# Nanobody design against a DUF736 domain-containing protein

Target, a DUF736 domain-containing protein from Pseudomonadota: MAQIGSFTRGDDGSFAGTIKTLTLNIKARFVPMEKEHDKSPDLRALCGPIEIGAGWRKAAKDTGRPYHSVKLDDPSFPAPIYASLIEVDGGYALIWSR

Starting nanobody, numbered sequentially along its chain: EVQLVESGGGVVQPGRSLRLSCAASGFTFSDYNMHWVRQAPGKGLEWIGNIFQGNIRSYNPSLKSLVTISRDDSTNTLYLQMNSLRAEDTAIYYCARGGSPFDYDLDSFDSWGKGTLVTVSS

Predicted structure:
């Protein structure tokens, strides 16, 4: 597992922060959206005006702890990036693991 | 074989501090998210917190002010520091290994220790 981003939560339920990998160093936002159905995303992932992914609210299996499952996908990526946006001490972390 | 062995429990007076240890073997410790969980007499399991690689920590909000989780990957050891102990902190304390490297399996426990008893009593 590796942290690939750090975020702070705003009063409107958005998250703002940075994503850093070997190939990415971007400012990003996760913005709440209204669901159209059960499987619709809860968050849009944005880099400036560009939509780079989505997030889905989840509950952790054994603790019930809320988090977001995140998929980042852009034509510039060789493959989608899957991560978890979770509350940690000092803010929110975007955690990638294989 | 995955093994997790807790130690450091015992009888402690209210208001005192205690540090628990969990010795891990049989897996690459540094690759896993690790948890502390406790069970008070006659109660269900209560999650205390976890620590990822790189010392990234999360805590049960009701316990956050009382506990600190740390790890030493060079000795394969997980620690729980507890401060200002109260009688209600009397419990068996377990360390647990996270079972999945993926998102919503984050708090899925696949291996457990036998626990160490902490009794807070004057």
């Amino acid at each position: 597992m590796a942290q690939i981003g750090s975020f702070t939560r705003g009063d409107d339920g958005s998250f703002a922060g940075t994503i850093k990998t070997l190939t990415l160093n971007i400012k990003a936002r996760f913005v709440p959206m209204e669901k159209e159905h059960d499987k619709s995303p809860d968050l849009r992932a944005l880099c400036g005006p560009i939509e780079i992914g989505a997030g889905w609210r989840k509950a952790a299996k054994d603790t019930g702890r809320p988090y977001h499952s995140v998929k980042l996908d852009d034509p510039s990526f060789p493959a989608p990036i899957y991560a978890s946006l979770i509350e940690v001490d000092g803010g929110y972390a975007l955690i990638w693991s294989r | 074989e995955v093994q997790l062995v807790e130690s450091g429990g015992g009888v402690v007076q209210p208001g005192r501090s205690l540090r628990l240890s969990c010795a891990a073997s049989g897996f690459t410790f540094s690759d896993y998210n690790m948890h502390w969980v406790r069970q008070a007499p006659g109660k269900g399991l209560e999650w205390i917190g976890n620590i990822f690689q790189g010392n990234i920590r999360s805590y049960n909000p009701s316990l956050k002010s009382l506990v600190t989780i740390s790890r030493d990957d060079s000795t394969n050891t997980l620690y729980l520091q507890m401060n200002s102990l109260r009688a209600e902190d009397t419990a068996i304390y377990y360390c647990a290994r996270g079972g999945s490297p993926f998102d919503y399996d984050l708090d899925s426990f696949d291996s457990w220790g036998k626990g160490t008893l902490v009794t807070v009593s004057s």

The structures and binding effects described here were all computed, not measured.

1. The first candidate combined I56A, S58I and Y59F in the binder's CDR2. Ile56 had rested against target Gln3 and Val88, Ser58 had hydrogen-bonded to target Arg65 and the Glu87 backbone, and Tyr59 had touched target Asp89. Predicted binding was weaker, so the starting design stayed the baseline. No reliable pose emerged, but lost nonpolar contact at 56 or crowding at 58 may have contributed.

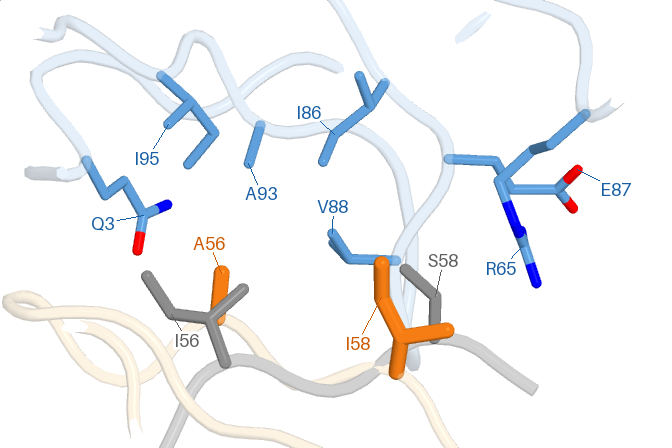
Edits I56A and S58I, with old side chains in gray, new ones in orange, and target residues including Gln3, Arg65, Glu87 and Val88 in blue. Only one of the repeated predictions is pictured each time, with dashes for its possible hydrogen bonds; a bond that most other predictions lack is treated as absent in the text.

2. S100F, S108A and F109L changed CDR3. Ser100 had lacked a steady partner, and Ser108 had grazed target Lys61 and Asp62. Phe109 had lain against target Asp62 and Thr63, its backbone hydrogen-bonding to the aspartate. The result was a predicted loss. The candidate could not be placed confidently, leaving each edit's share unclear.

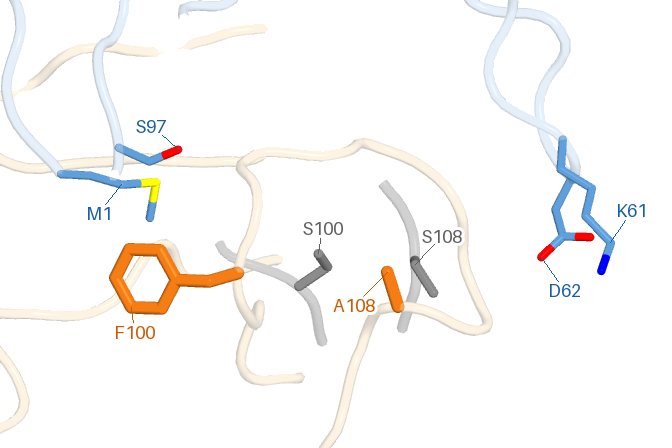
S100F and S108A with target Met1, Lys61, Asp62 and Ser97.

3. N50I, D107Q and F109N came together. Asn50 in CDR2 had hydrogen-bonded to target Arg65. Asp107 in CDR3 had formed a salt bridge with that arginine and hydrogen bonds with target Thr63 and the Asp62 backbone, the residues that binder Phe109 leaned on. The edits were predicted to destabilize the complex. The new contacts were uncertain, though removing both an acid and a hydrogen-bond partner from the arginine was plausibly costly.

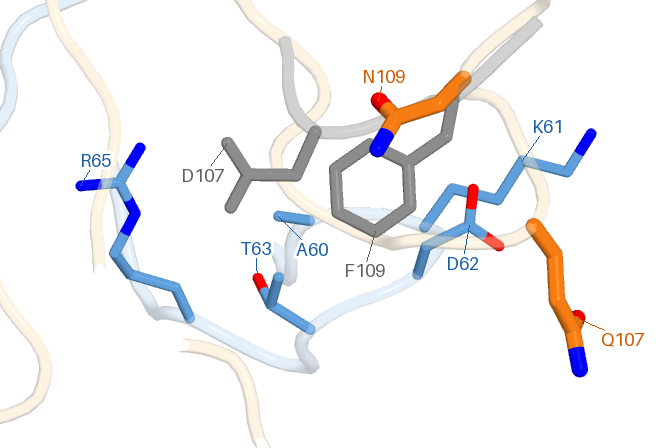
D107Q and F109N laid onto the baseline pose, near target Asp62, Thr63 and Arg65.

4. F52W, S58T and L106Y enlarged three side chains. Phe52 had contacted target Met1, Ser58 had bonded to target Arg65 and Glu87, and Leu106 had met target Ile86. Predicted affinity decreased. With no dependable pose, a lack of room for the extra bulk was only one possible explanation.

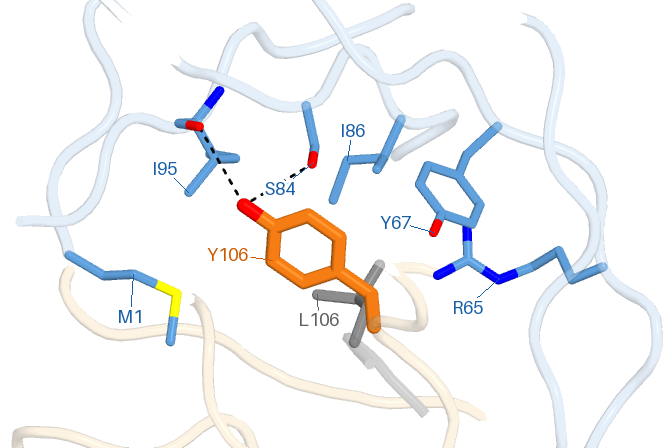
L106Y among target Met1, Tyr67, Ile86 and Ile95.

5. Y104E put an acid in place of a CDR3 tyrosine that had only brushed target Tyr67. This candidate was predicted to bind more tightly and became the baseline. Glu104 found no steady partner, while binder Ser58 gained contact with target Val88 and lost its bond to the target's Glu87 backbone. These contacts did not readily explain the gain.

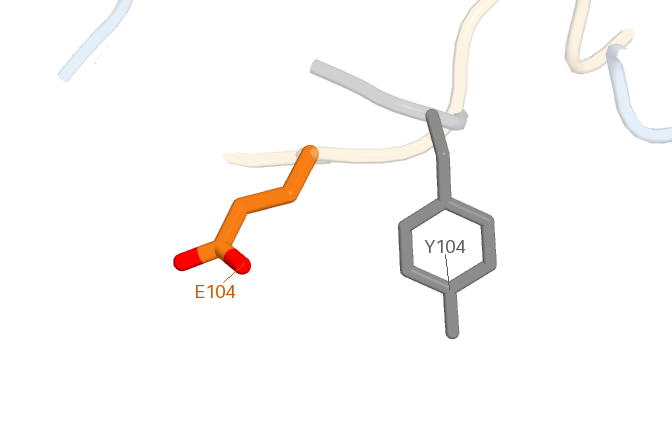
Y104E, with the old binder laid onto the new pose and no target residue close enough to draw.

6. Next came N55G, I56L and F109L. Asn55 had made no lasting contact, Ile56 had touched target Gln3 and Val88, and Phe109 had covered target Asp62 and Thr63. A large predicted loss followed. The binding geometry was unresolved, but replacing the flat ring at 109 with a branched side chain may have spoiled the fit against that target loop.

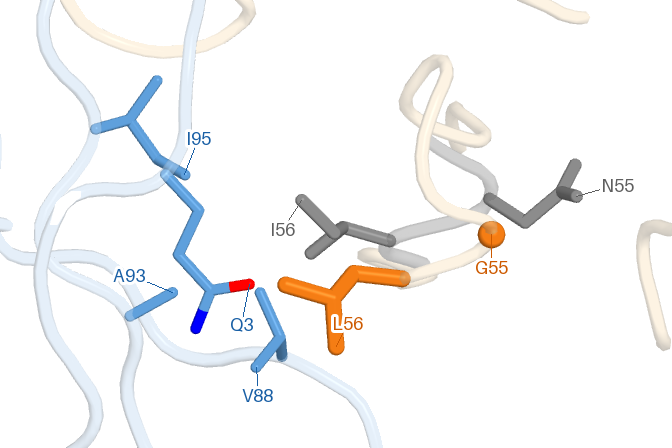
I56L and N55G near target Gln3, Val88, Ala93 and Ile95.

7. L106V, D107Q and F109R altered the end of CDR3. Leu106 had touched target Ala60, Tyr67 and Ile86 and shared a backbone hydrogen bond with target Lys61. Asp107 had paired with target Arg65, and Phe109 had met target Asp62 and Thr63. Predicted binding was much weaker, and no trustworthy pose was found. Removing an acid while adding a positive charge probably suited the region around the target's arginine poorly.

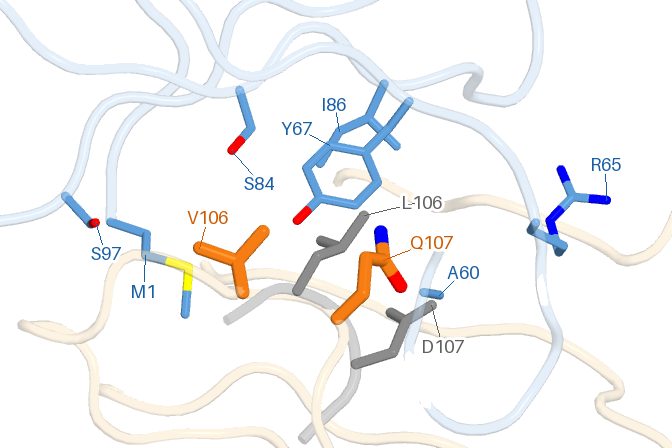
D107Q and L106V with target Ala60, Arg65, Tyr67 and Ile86.

8. This candidate carried F52L, P101R and F109L. Phe52 had rested on target Met1, Pro101 had skimmed target Arg98, and Phe109 had contacted target Asp62 and Thr63. Predicted affinity decreased sharply. The new arrangement was uncertain; losing two aromatic rings or bringing two arginines close together could each have hurt.

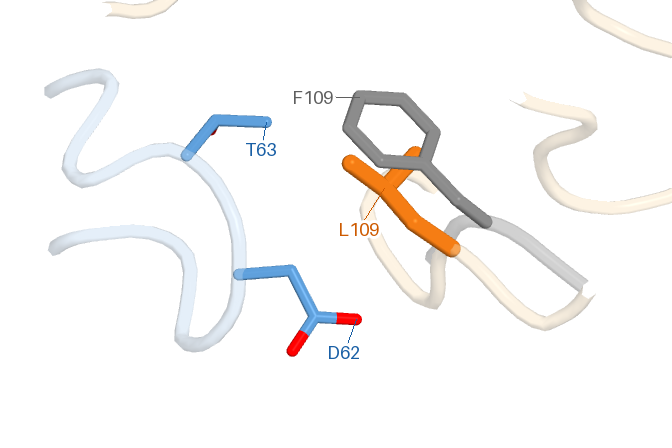
F109L beside target Asp62 and Thr63.

9. N33D in CDR1 accompanied Q53L and S58F in CDR2. Asn33 had no regular partner, Gln53 had scarcely reached target Met1, and Ser58 had bonded to target Arg65 while touching target Val88. The edits were predicted to destabilize the complex greatly. No convincing pose resulted, although a phenyl ring may have been too large for the serine's space.

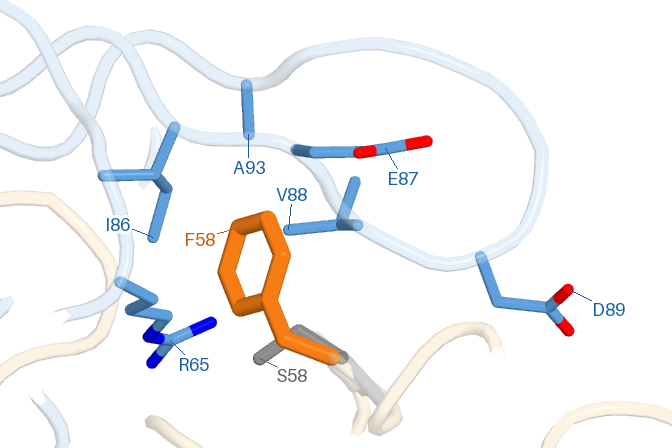
S58F laid onto the baseline pose, near target Arg65, Glu87, Val88 and Asp89.

10. F109L was made alone, replacing the ring that had lain against target Asp62 and Thr63. The candidate was predicted to bind much more weakly and could not be positioned reliably. Leucine can offer the same backbone hydrogen bond, so the ring's size and flat shape probably mattered. This edit could also have accounted for the losses in candidates 2, 6 and 8.

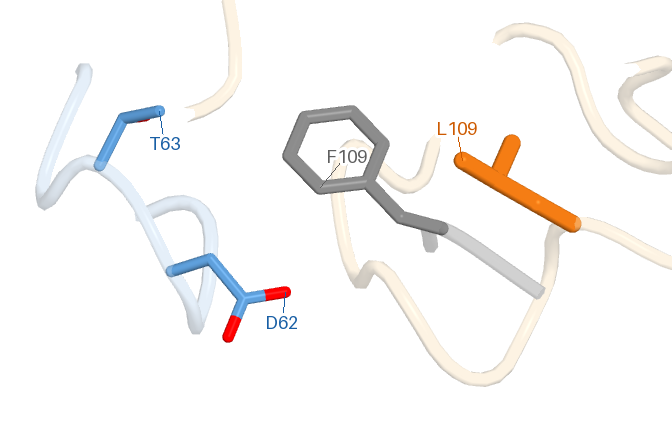
The single edit F109L with target Asp62 and Thr63.

11. Q53F, I56L and S58A changed CDR2. Gln53 had grazed target Met1, Ile56 had met target Gln3 and Val88, and Ser58 had touched that valine and bonded to target Arg65. Predicted affinity increased, and all three edits entered the baseline. Leu56 kept the isoleucine's partners and added target Ala93 and Ile95, and binder Phe52 also reached that Ile95. Ala58 still touched target Val88 but gave up the hydrogen bond, while Phe53 made no steady contact. Broader nonpolar packing likely outweighed the lost bond, though no edit was isolated.

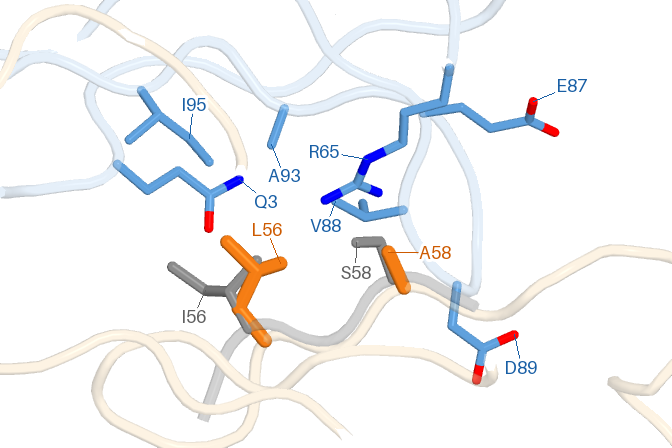
I56L and S58A among target Gln3, Arg65, Val88, Ala93 and Ile95.

12. D107N exchanged an acid for its amide. Asp107 had touched target Ala60, hydrogen-bonded to target Thr63 and the Asp62 backbone, and formed the salt bridge with target Arg65. The predicted loss was large. No credible pose remained, but since asparagine is nearly the same size, the negative charge was probably what the site needed.

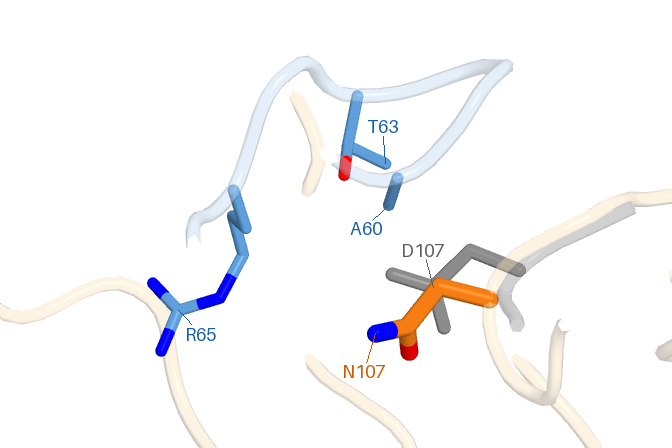
D107N with target Ala60, Thr63 and Arg65.

13. L56A, D107S and F109R spanned CDR2 and CDR3. Leu56 had sat against target Gln3, Val88, Ala93 and Ile95, Asp107 had paired with target Arg65, and Phe109 had covered target Asp62 and Thr63. Predicted binding was far weaker. New contacts could not be assigned, but the loss was consistent with removing both the acid and the ring, each costly to replace alone.

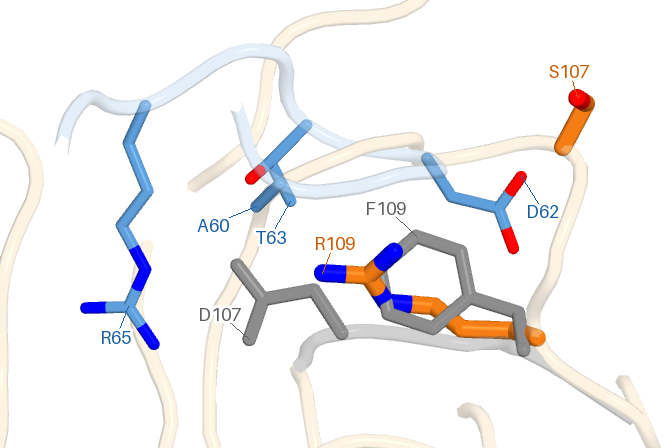
D107S and F109R laid onto the baseline pose, beside target Ala60, Asp62, Thr63 and Arg65.

14. F53Q restored the original glutamine, while S100G and F102G placed two glycines in CDR3. Phe53 and Ser100 had lacked steady contacts, and Phe102 had only brushed target Arg98. The combination was predicted to stabilize the complex and became the baseline. Gly102 formed a backbone-to-backbone hydrogen bond with target Ser97, Gly100 lightly touched target Met1 and Ser97, and Gln53 grazed target Met1 and Ala2. Binder Glu104 now hydrogen-bonded to target Tyr67 and Ser69 and, through its backbone, to target Ser84. Binder Asn50 lost its bond to target Arg65, and binder Leu56 and Ala58 no longer packed against target Ile95 and Val88, respectively. Glycine permits backbone shapes that other residues disfavor, which may have let CDR3 settle against the target's strands.

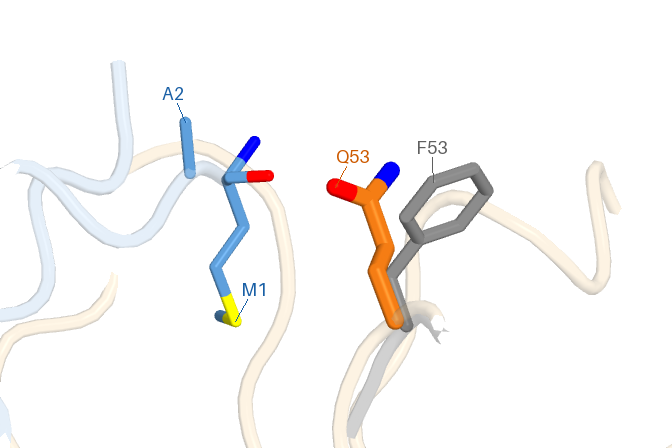
F53Q near target Met1 and Ala2.

15. F52R, R57Y and F109Y followed. Phe52 had by then rested on target Val88, Arg57 had shared a backbone hydrogen bond with target Asp89, and Phe109 had lain against target Asp62 and Thr63. Predicted affinity decreased steeply, and the pose was unresolved. Possible causes included a charge beside the target's valine, a lost positive charge near its Asp89, and the added hydroxyl at binder position 109.

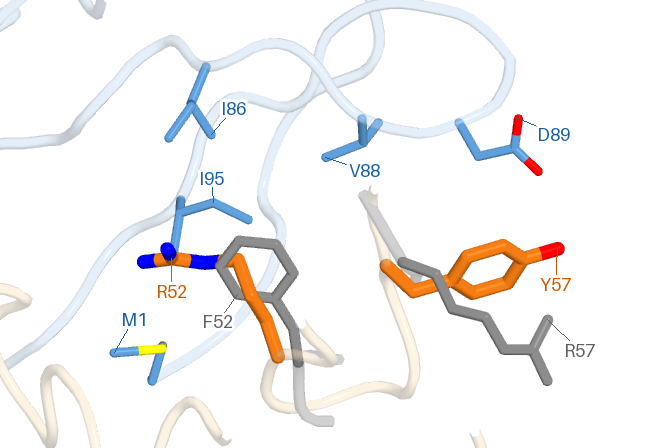
F52R and R57Y laid onto the baseline pose, near target Met1, Val88, Asp89 and Ile95.

16. A58I enlarged an alanine that had made only glancing contact with target Arg65, Glu87, Val88 and Asp89. The candidate was predicted to bind far more weakly, leaving the baseline unchanged. It had no reliable pose, but crowding seemed likely: serine and alanine were accommodated here, whereas every candidate with threonine, isoleucine or phenylalanine lost ground.

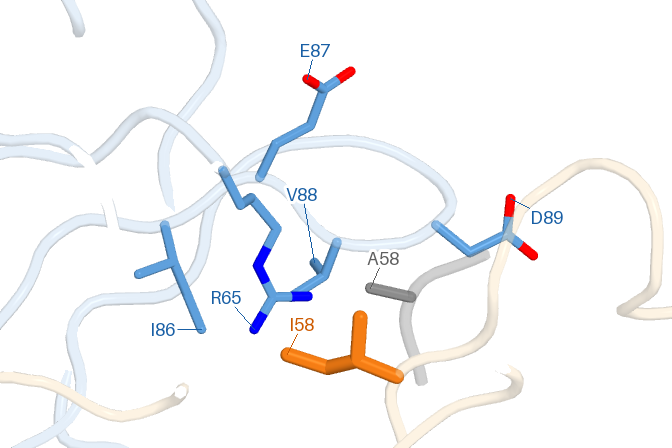
A58I among target Arg65, Glu87, Val88 and Asp89.

The best design was candidate 14, which carried I56L, S58A, S100G, F102G and Y104E. Its predicted binding was much stronger than the starting design's, and its interface was modelled with moderate confidence.

Final sequence: EVQLVESGGGVVQPGRSLRLSCAASGFTFSDYNMHWVRQAPGKGLEWIGNIFQGNLRAYNPSLKSLVTISRDDSTNTLYLQMNSLRAEDTAIYYCARGGGPGDEDLDSFDSWGKGTLVTVSS

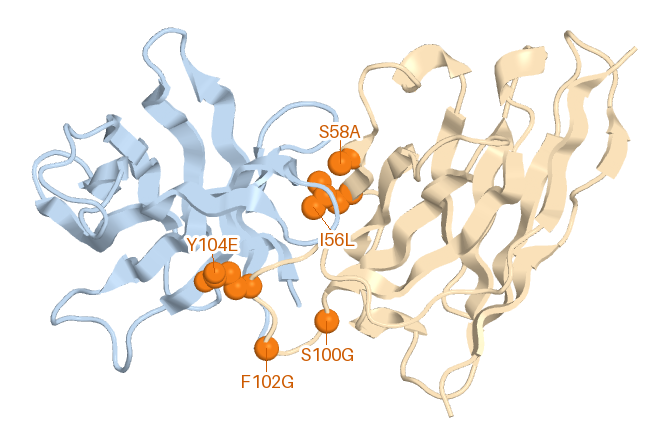
The whole final complex, with the target in pale blue, the binder in pale orange and side chains that differ from the start as orange spheres.

Against this target, the predictions favored an aspartate at binder position 107, facing target Arg65, and a phenylalanine at 109, against target Asp62 and Thr63. Even conservative single edits at these positions brought large predicted losses. Earlier in CDR3, they favored glutamate at 104, which reached target Tyr67 and Ser69 in the design with glycines at 100 and 102. In CDR2, they favored a small residue at 58 and nonpolar Phe52 and Leu56 around target Val88. Support for those two side chains and for the glycines came only from combined edits.

The final interface also used binder Leu106 against target Met1 and Ile95, framework Trp47 against target Thr63 and Arg65, and binder Arg57, Tyr59 and Lys64 around target Asp89, though none was edited alone. The predictions argued most clearly against neutralizing binder position 107, removing the ring at 109 and adding bulk at 58.